Mutations in a nanobody modelled against bacterial holo-[acyl-carrier-protein] synthase

A surface that mixes charged and nonpolar side chains asks a binder to cover the greasy parts without burying a charge that has no partner. The site examined here, on bacterial holo-[acyl-carrier-protein] synthase, posed this problem, with arginines, lysines and acidic residues lying among aliphatic and aromatic ones, mostly on helices and a neighbouring loop. The binder was a nanobody (VHH) of 112 residues. All structures and changes in binding came from computational prediction, not measurement.

Target sequence: MILGIGTDLVEIQRIRDSIAKGNRLARRILTPAEQSYVEEKQDPAPFIAARFAAKEAILKALGTGLADGINWTDMEIQRDAKGAPSVHLSGRAAEIATTKGVQTIHISLSHTRNQALAFALAEGNPPQ

Starting binder sequence: EVQLVESGGGLVQAGGSLRLSCVASGINVDDHTLAWYRQPPGNERDWVATIIEEVTSYADSVKGRFTVSRDNAKNTLYLQMNSLEPEDTATYYCWDGDNEIWGQGTLVTVSS

Folding the sequences together gives this model.
């Protein structure tokens, strides 16, 4: 059954502004694998924005947040062989997901020139 | 020692506006993940907004009405709350995610 959903929109210009100030945002929110992926891109800002939006959407879908002990890097946005996005949870995020009965988180990402969108759906069985 | 001190809460009528302040010491507000949370009377703490570098995010219930910002010269985090509703009644807390430190809270009461 669906246990939660979340969406988030991120203005890509805000990501560009952060990059201009030294790009500490990417180091704080992205795993090493995610950093390598976005650094491949000629313009990394939309890809960073999409990953930030995805992590926010996942937190909303789980009904939790950073104050519950979750780190940004507990969530790693990955791509399968066909390029479809997925998420791997670790650490405190994985513990909370398990406690809530979440078995799978589905994500979908899109962007325009100016905005990145993410959608997350938490699927599983509520704990007894 | 890291300290966060909220202020600016009070009684306001529905449709009104307030600006909350969170003055930080022991950290630089520009360098940290900072957030606002709120606890409605008799309820659990709810996330409101986060700011990290130039990027902000908001709970769906406040998006479009609330704006988080900071003033680095005053080492202060702000929450501008517009179009307030009775459901926004809560104690508002600022939170430093890097040190996991809470402020003491400031009460906002929105009357109908």
């Amino acid at each position: 059954m669906i246990l939660g959903i979340g969406t988030d929109l991120v203005e890509i210009q805000r990501i560009r502004d952060s990059i201009a100030k030294g790009n500490r945002l990417a180091r704080r929110i992205l795993t090493p694998a995610e950093q390598s992926y976005v650094e491949e891109k000629q313009d990394p800002a939309p890809f960073i924005a999409a990953r930030f939006a995805a992590k926010e959407a996942i937190l909303k879908a789980l009904g939790t947040g950073l104050a519950d002990g979750i780190n940004w890097t507990d969530m790693e946005i990955q791509r399968d062989a066909k390029g479809a996005p997925s998420v791997h949870l670790s650490g405190r995020a994985a513990e909370i997901a398990t406690t809530k009965g979440v078995q799978t988180i589905h994500i979908s990402l899109s962007h325009t020139r100016n905005q990145a969108l993410a959608f997350a759906l938490a699927e599983g069985n509520p704990p007894q | 020692e890291v300290q966060l001190v909220e202020s600016g809460g009070g009684l306001v009528q529905a449709g009104g506006s307030l600006r909350l302040s969170c003055v930080a010491s022991g950290i630089n507000v520009d360098d940290h993940t900072l957030a606002w949370y709120r606890q409605p009377p008799g309820n659990e703490r709810d996330w409101v907004a986060t700011i990290i570098e130039e990027v902000t995010s908001y709970a769906d219930s406040v998006k479009g009405r609330f704006t988080v910002s900071r003033d680095n010269a005053k080492n202060t985090l702000y929450l501008q709350m517009n179009s307030l509703e009775p459901e926004d009644t809560a104690t508002y807390y600022c939170w430093d995610g890097d040190n996991e430190i809470w402020g003491q809270g400031t009460l906002v009461t929105v009357s109908s």

Residues were numbered sequentially along each chain, without an antibody numbering scheme. In the starting model, the binder's CDR2 lay along the target's helices, CDR1 reached target Arg24 and Arg28, and CDR3 and the framework met the target loop at Leu66 and Ala67. All mutations were in the binder. Each variant was made from, and compared with, the best design up to that point, termed the parent sequence.

The S57T variant was predicted to be a much weaker binder than the parent sequence. Ser57, in CDR2, had rested against target Glu56 and formed a hydrogen bond with it. Threonine kept that bond and also touched target Phe52, but the adjacent binder residue Thr56 lost its hydrogen bond to target Arg14. The extra methyl group may have been enough to displace this stretch of the binder.

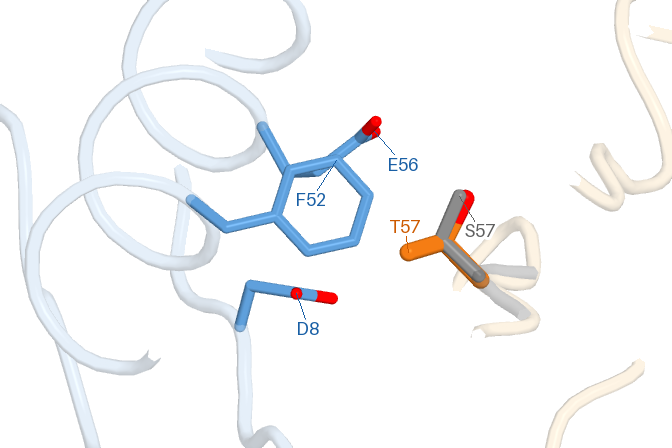
S57T beside target Asp8, Phe52 and Glu56, with the old side chain in gray, the new one in orange and target residues in blue. These views use one predicted model apiece and draw its polar contacts as dashes; the text follows the consensus of the predictions, so the two can differ.

S57M, when placed in the parent sequence, shifted predicted binding very unfavorably. Methionine lay against target Phe52, Glu56 and Trp72, but had no hydroxyl to offer Glu56. Because threonine had kept the hydrogen bond and also fared poorly, limited room was the simplest explanation for both results.

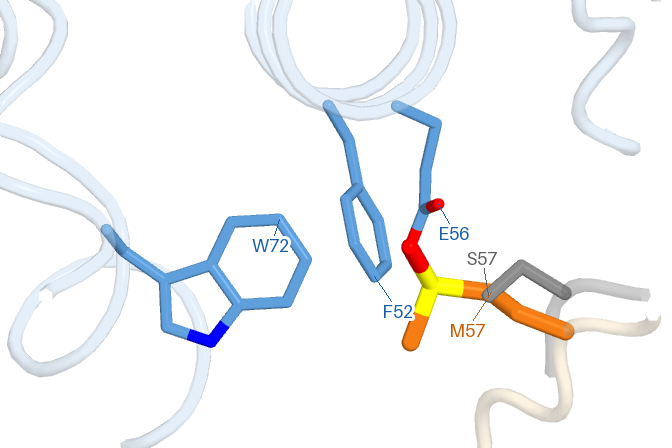
S57M with target Phe52, Glu56 and Trp72.

With V55L, the predicted affinity for the target rose. Val55, in CDR2, had touched target Arg14 and Phe52, and the longer leucine reached Ile15 and Leu25 as well. Elsewhere, binder Ile52 gained contact with target Trp72, and binder Glu53 formed a salt bridge with target Arg28. Leucine probably filled a nonpolar recess that valine had left partly empty. This variant became the parent sequence.

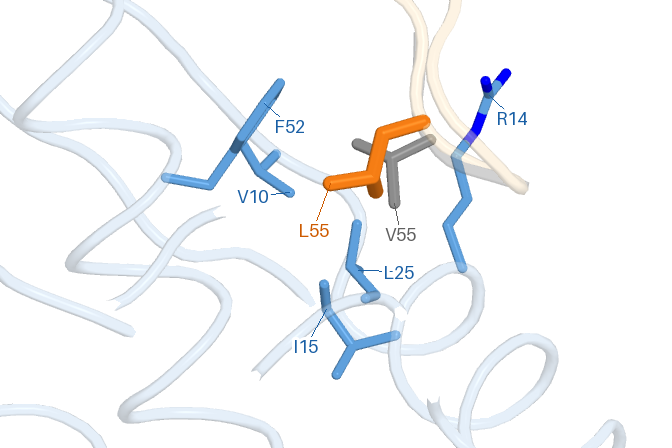
V55L among target Val10, Arg14, Ile15, Leu25 and Phe52.

With I52P and L55F in place, modelled binding fell sharply. In the parent, Ile52 of CDR2 had sat against target Leu25, Arg28, Phe52 and Trp72, next to the recess holding Leu55. The variant could not be placed on the target with confidence, so no new contacts could be assigned. Proline restricts the backbone and phenylalanine needs more room than leucine, and either could have been responsible.

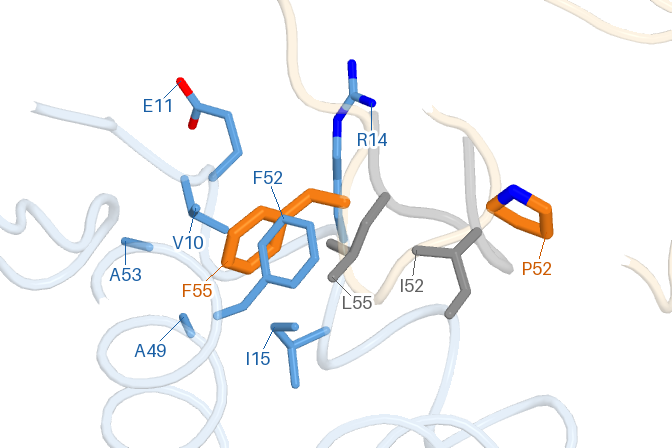
I52P and L55F laid onto the parent's pose, with target residues including Val10, Arg14, Ile15 and Phe52.

The combination of I52L and L55Y was predicted to be strongly affinity-reducing. It altered the same pair of nonpolar residues, and again the model gave no reliable arrangement of the complex. Tyrosine would have brought a large ring and a hydroxyl to the site by target Ile15 and Leu25, but its effect could not be separated from the change in branching at binder position 52.

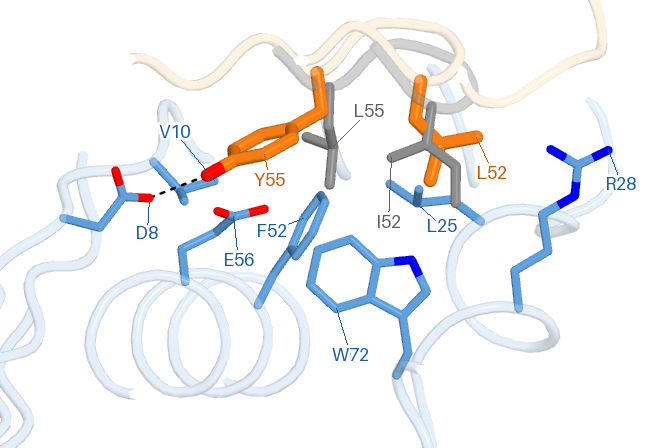
L55Y and I52L with target residues including Val10, Leu25, Arg28, Phe52 and Trp72.

The computed effect of I52M with L55H was a reduction in binding. The binder adopted a different pose, in which Met52 touched target Ala81 and His55 made no persistent contact. Both positions had left the patch around target Leu25 and Phe52, suggesting that a flexible methionine and a polar histidine together held it less well than the original pair.

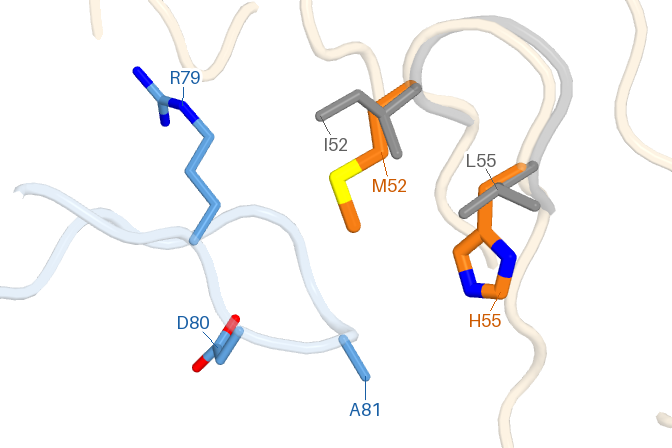
I52M and L55H near target Arg79, Asp80 and Ala81, with the old binder laid onto the new pose.

The variant carrying E53D and D98Q was predicted to bind about as well as the parent sequence. In CDR2, Glu53 had formed salt bridges with target Arg24 and Arg28. The shorter aspartate kept the Arg28 bridge and the contact with Leu25, gave up Arg24, and gained a hydrogen bond to Ser18 and a contact with Asn23. In CDR3, the uncharged Gln98 only grazed target Arg28, with which Asp98 had been paired. The lost bridges either mattered little or were offset, and the parent was retained.

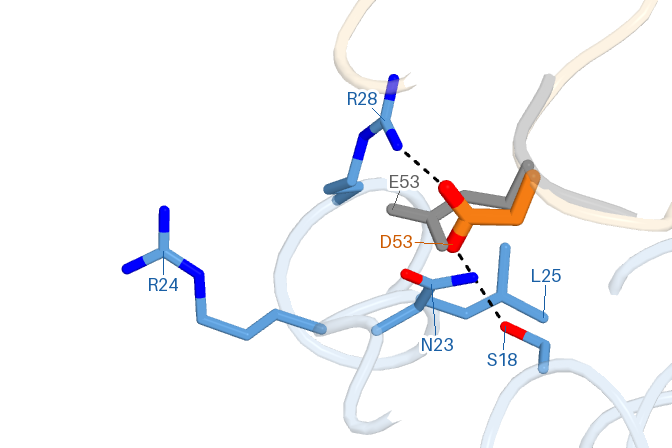
E53D with target Ser18, Asn23, Arg24, Leu25 and Arg28.

L55V and T56I together moved predicted binding far in the unfavorable direction. Valine withdrew from target Ile15 and Leu25, while isoleucine, like the threonine before it, made only marginal contact with target Arg14. Binder Ile52, Glu53 and Glu54 also lost contacts with target Trp72, Arg28 and Ser18, respectively. Reversing V55L probably explained part of the loss, although the share due to T56I remained unknown.

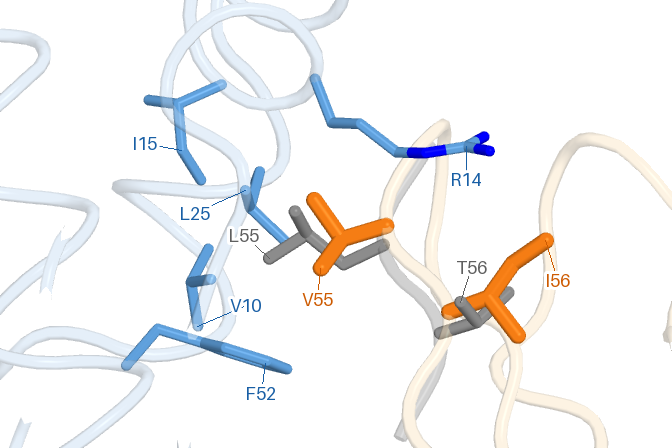
L55V and T56I with target Val10, Arg14, Ile15, Leu25 and Phe52.

With T33V, the computed affinity increased. Thr33, in CDR1, had formed a hydrogen bond with target Arg28, whereas valine, of similar shape but with a methyl in place of the hydroxyl, settled against target Trp72. Binder Thr50 also came into contact with Trp72, and binder Glu54 gained a backbone hydrogen bond to target Ser18, although the bridge from binder Glu53 to Arg28 was lost. Nonpolar cover for the tryptophan appeared to be worth more than the polar contacts surrendered. T33V was carried forward.

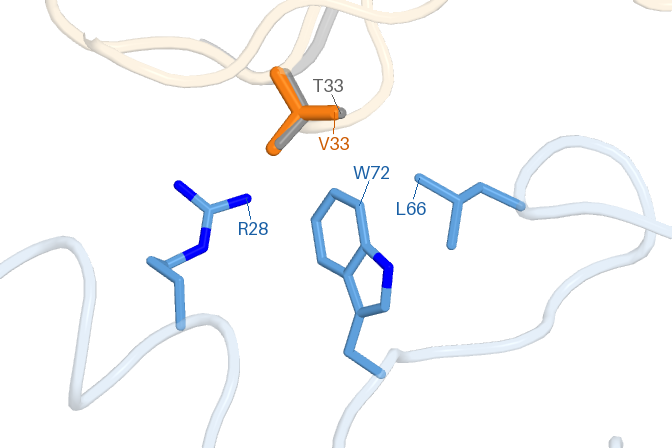
T33V with target Arg28, Leu66 and Trp72.

With I52V and G97H in place, predicted binding rose. The smaller Val52 stayed against target Leu25, Phe52 and Trp72 but no longer touched Arg28. In CDR3, where Gly97 had made no lasting contact, histidine lay against target Leu66 and formed a hydrogen bond with Asn71. Added contact with the target loop, a better fit in CDR2, or both could have produced the gain. Neither mutation was tested alone, and both entered the parent sequence.

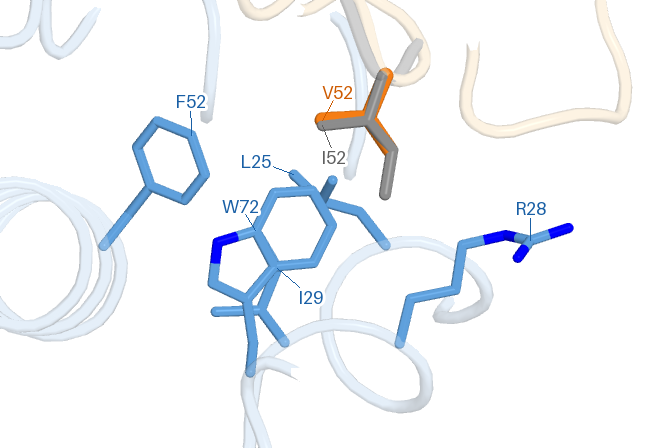
I52V with target Leu25, Arg28, Ile29, Phe52 and Trp72.

E53M was predicted to be affinity-neutral. In this parent, Glu53 formed a hydrogen bond with target Ser18 and leaned against Arg24 and Leu25. Methionine lost that bond but lay along Ser18, Lys21, Arg24 and Leu25. A negative charge thus seemed dispensable here, perhaps because lysine and arginine also offer nonpolar stems. Glutamate was kept.

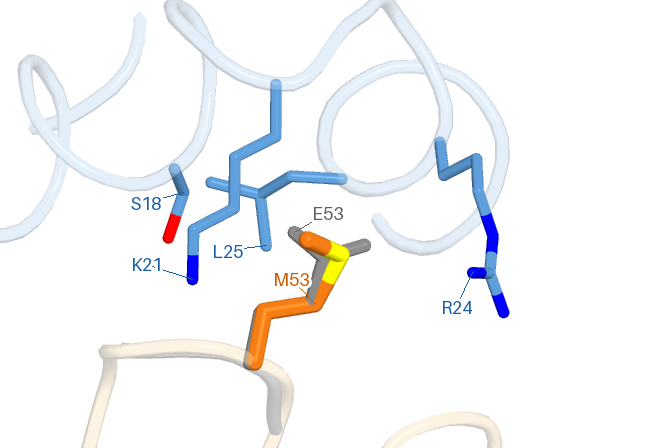
E53M with target Ser18, Lys21, Arg24 and Leu25.

The predicted effect of L55F alone was a large reduction in binding. Phenylalanine kept leucine's contacts with target Arg14, Ile15, Leu25 and Phe52 and added Val10. However, binder Thr50 and Val52 lost contact with target Trp72, and binder Glu54 with target Asp17. The ring was probably too bulky for the recess, so that its own added contact came at the expense of the surrounding fit.

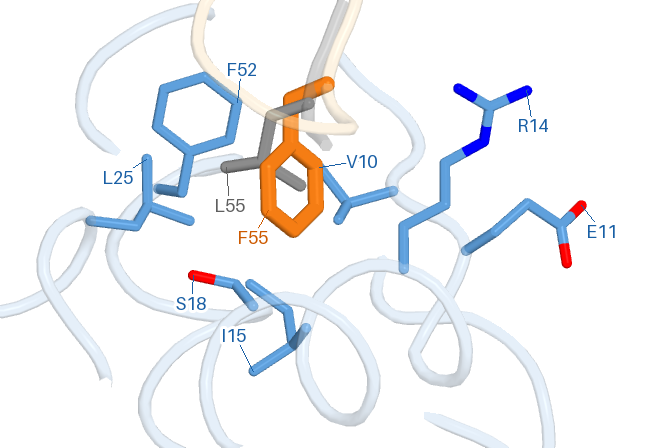
L55F with target residues including Val10, Arg14, Ile15, Leu25 and Phe52.

The variant with V52L and E53D was a weaker predicted binder than the parent sequence. Leu52 kept target Leu25 and Trp72 and reached Arg28 and Ile29, but lost Phe52. Asp53 kept the hydrogen bond to target Ser18 and paired with Lys21, leaving Arg24 and Leu25. Binder Glu54 lost its backbone hydrogen bond to target Arg14, and Leu55 also lost touch with that arginine. The earlier tolerance at position 53 made the leucine the likelier cause, though this was not isolated.

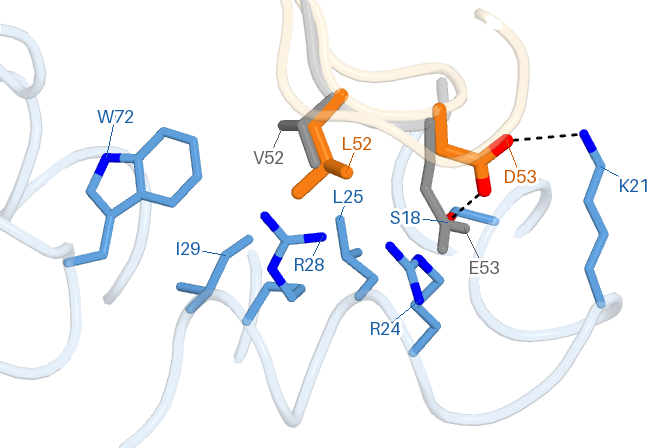
V52L and E53D with target Ser18, Lys21, Arg24, Leu25, Arg28, Ile29 and Trp72.

Y58D, introduced into the parent sequence, left predicted binding about where it was. Tyr58, in CDR2, had formed a hydrogen bond to target Lys60 through its backbone, and aspartate did the same. A main-chain interaction can survive a drastic change of side chain, which probably explained the tolerance. The mutation was not adopted.

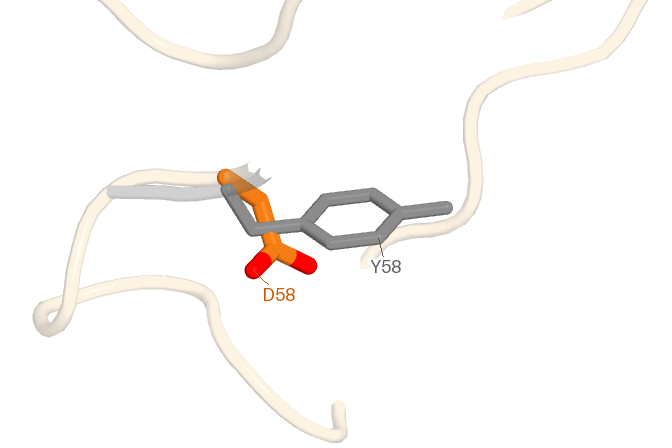
Y58D, with no target residue close enough to be drawn.

With T56D, the modelled affinity stayed essentially unchanged. Thr56 of CDR2 had no consistent target contact in this parent, whereas aspartate formed a salt bridge with target Arg14. Pairing surface charges often returns little more than the cost of stripping away their water, which may have been the case here. Threonine was retained.

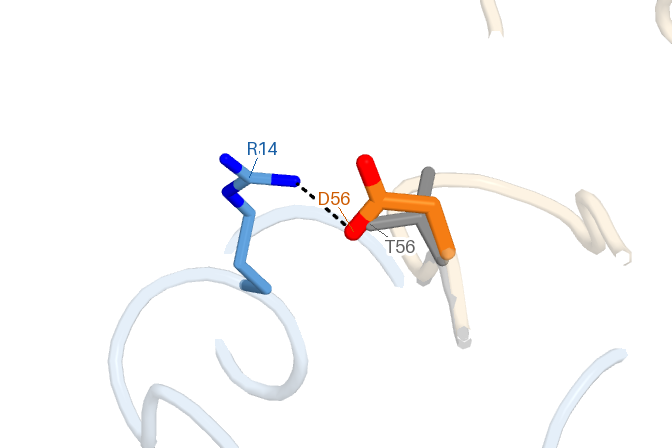
T56D with target Arg14.

With V33E in place, predicted binding dropped steeply. Val33 had been nestled against target Arg28 and Trp72. Glutamate touched Trp72 and formed a hydrogen bond with it, but made no salt bridge with Arg28. Binder Thr50 and Val52 both lost Trp72, and Val52 also lost target Leu25, suggesting that the longer, charged side chain had disrupted the nonpolar cluster.

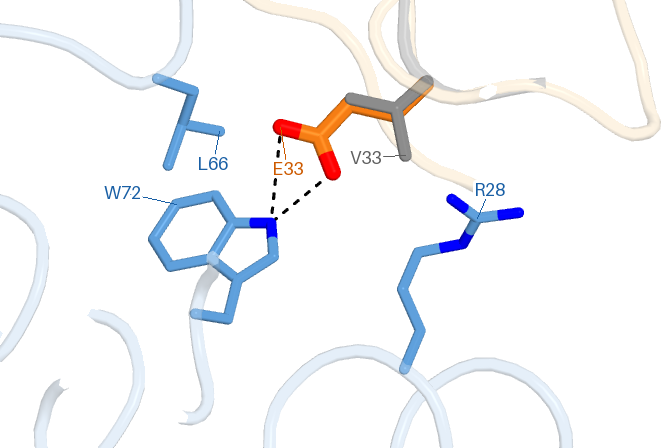
V33E with target Arg28, Leu66 and Trp72.

V33Q was classed by the prediction as strongly affinity-reducing. Glutamine likewise traded valine's contact with target Arg28 for a hydrogen bond to Trp72, with the same losses at binder Thr50 and Val52. Since glutamine is uncharged, length and polarity explained the two results better than negative charge did.

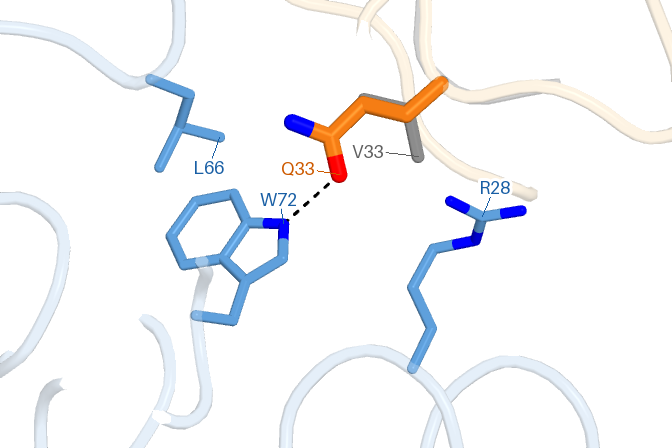
V33Q with target Arg28, Leu66 and Trp72.

The computed effect of D98E on binding was neutral. Glutamate preserved the salt bridge from CDR3 to target Arg28, and binder Glu53 regained a bridge to the same arginine. The flexible arginine could apparently accommodate either length of acid, and the added pairing brought no clear benefit. Asp98 was kept.

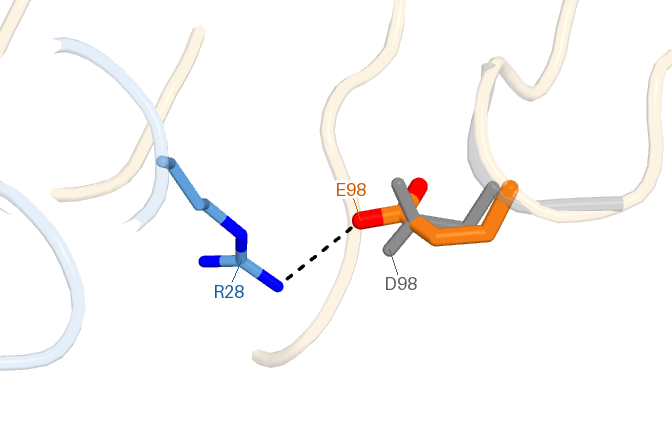
D98E with target Arg28.

The best design overall carried T33V, I52V, V55L and G97H. It was predicted to bind far better than the starting design, and its interface was modelled with confidence.

Final binder sequence: EVQLVESGGGLVQAGGSLRLSCVASGINVDDHVLAWYRQPPGNERDWVATIVEELTSYADSVKGRFTVSRDNAKNTLYLQMNSLEPEDTATYYCWDHDNEIWGQGTLVTVSS

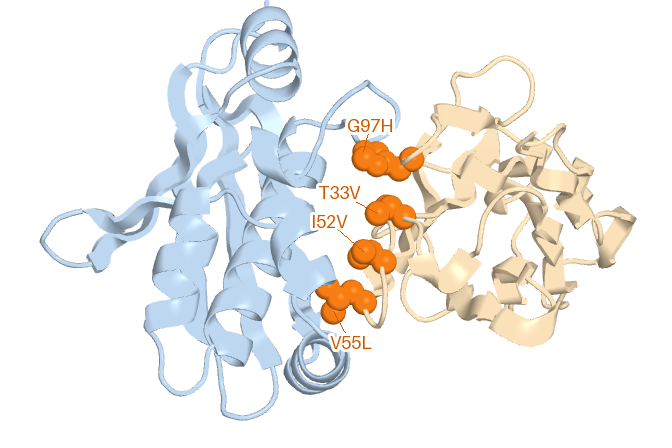
The final complex, with the target in pale blue, the binder in pale orange and side chains that differ from the start as orange spheres.

Taken together, the predictions favored closely sized aliphatic side chains over the target's Ile15, Leu25, Phe52 and Trp72. These were leucine at binder position 55, where valine seemed too short and phenylalanine too large, and valine at position 33. Valine at 52 and histidine at 97, the latter reaching target Leu66 and Asn71, were favored as a pair. Position 57 did best with a small serine facing target Glu56.

Around this core, the final model retained salt bridges from binder Asp31, Glu54, Asp60 and Asp98 to target Arg24, Lys21, Lys60 and Arg28, respectively. Binder Tyr37, Trp95 and Trp102 covered the target loop at Leu66 and Ala67, and binder Trp47 lay against target Lys60. Of these residues only Asp98 was varied, so the need for the others was untested. Positions 53, 56, 58 and 98 tolerated some substitutions, but extra salt bridges gave no evident gain. The predictions argued against a bulky ring at 55, larger side chains at 57 and long polar ones at 33, and against added contacts that cost the binder its close fit around target Trp72.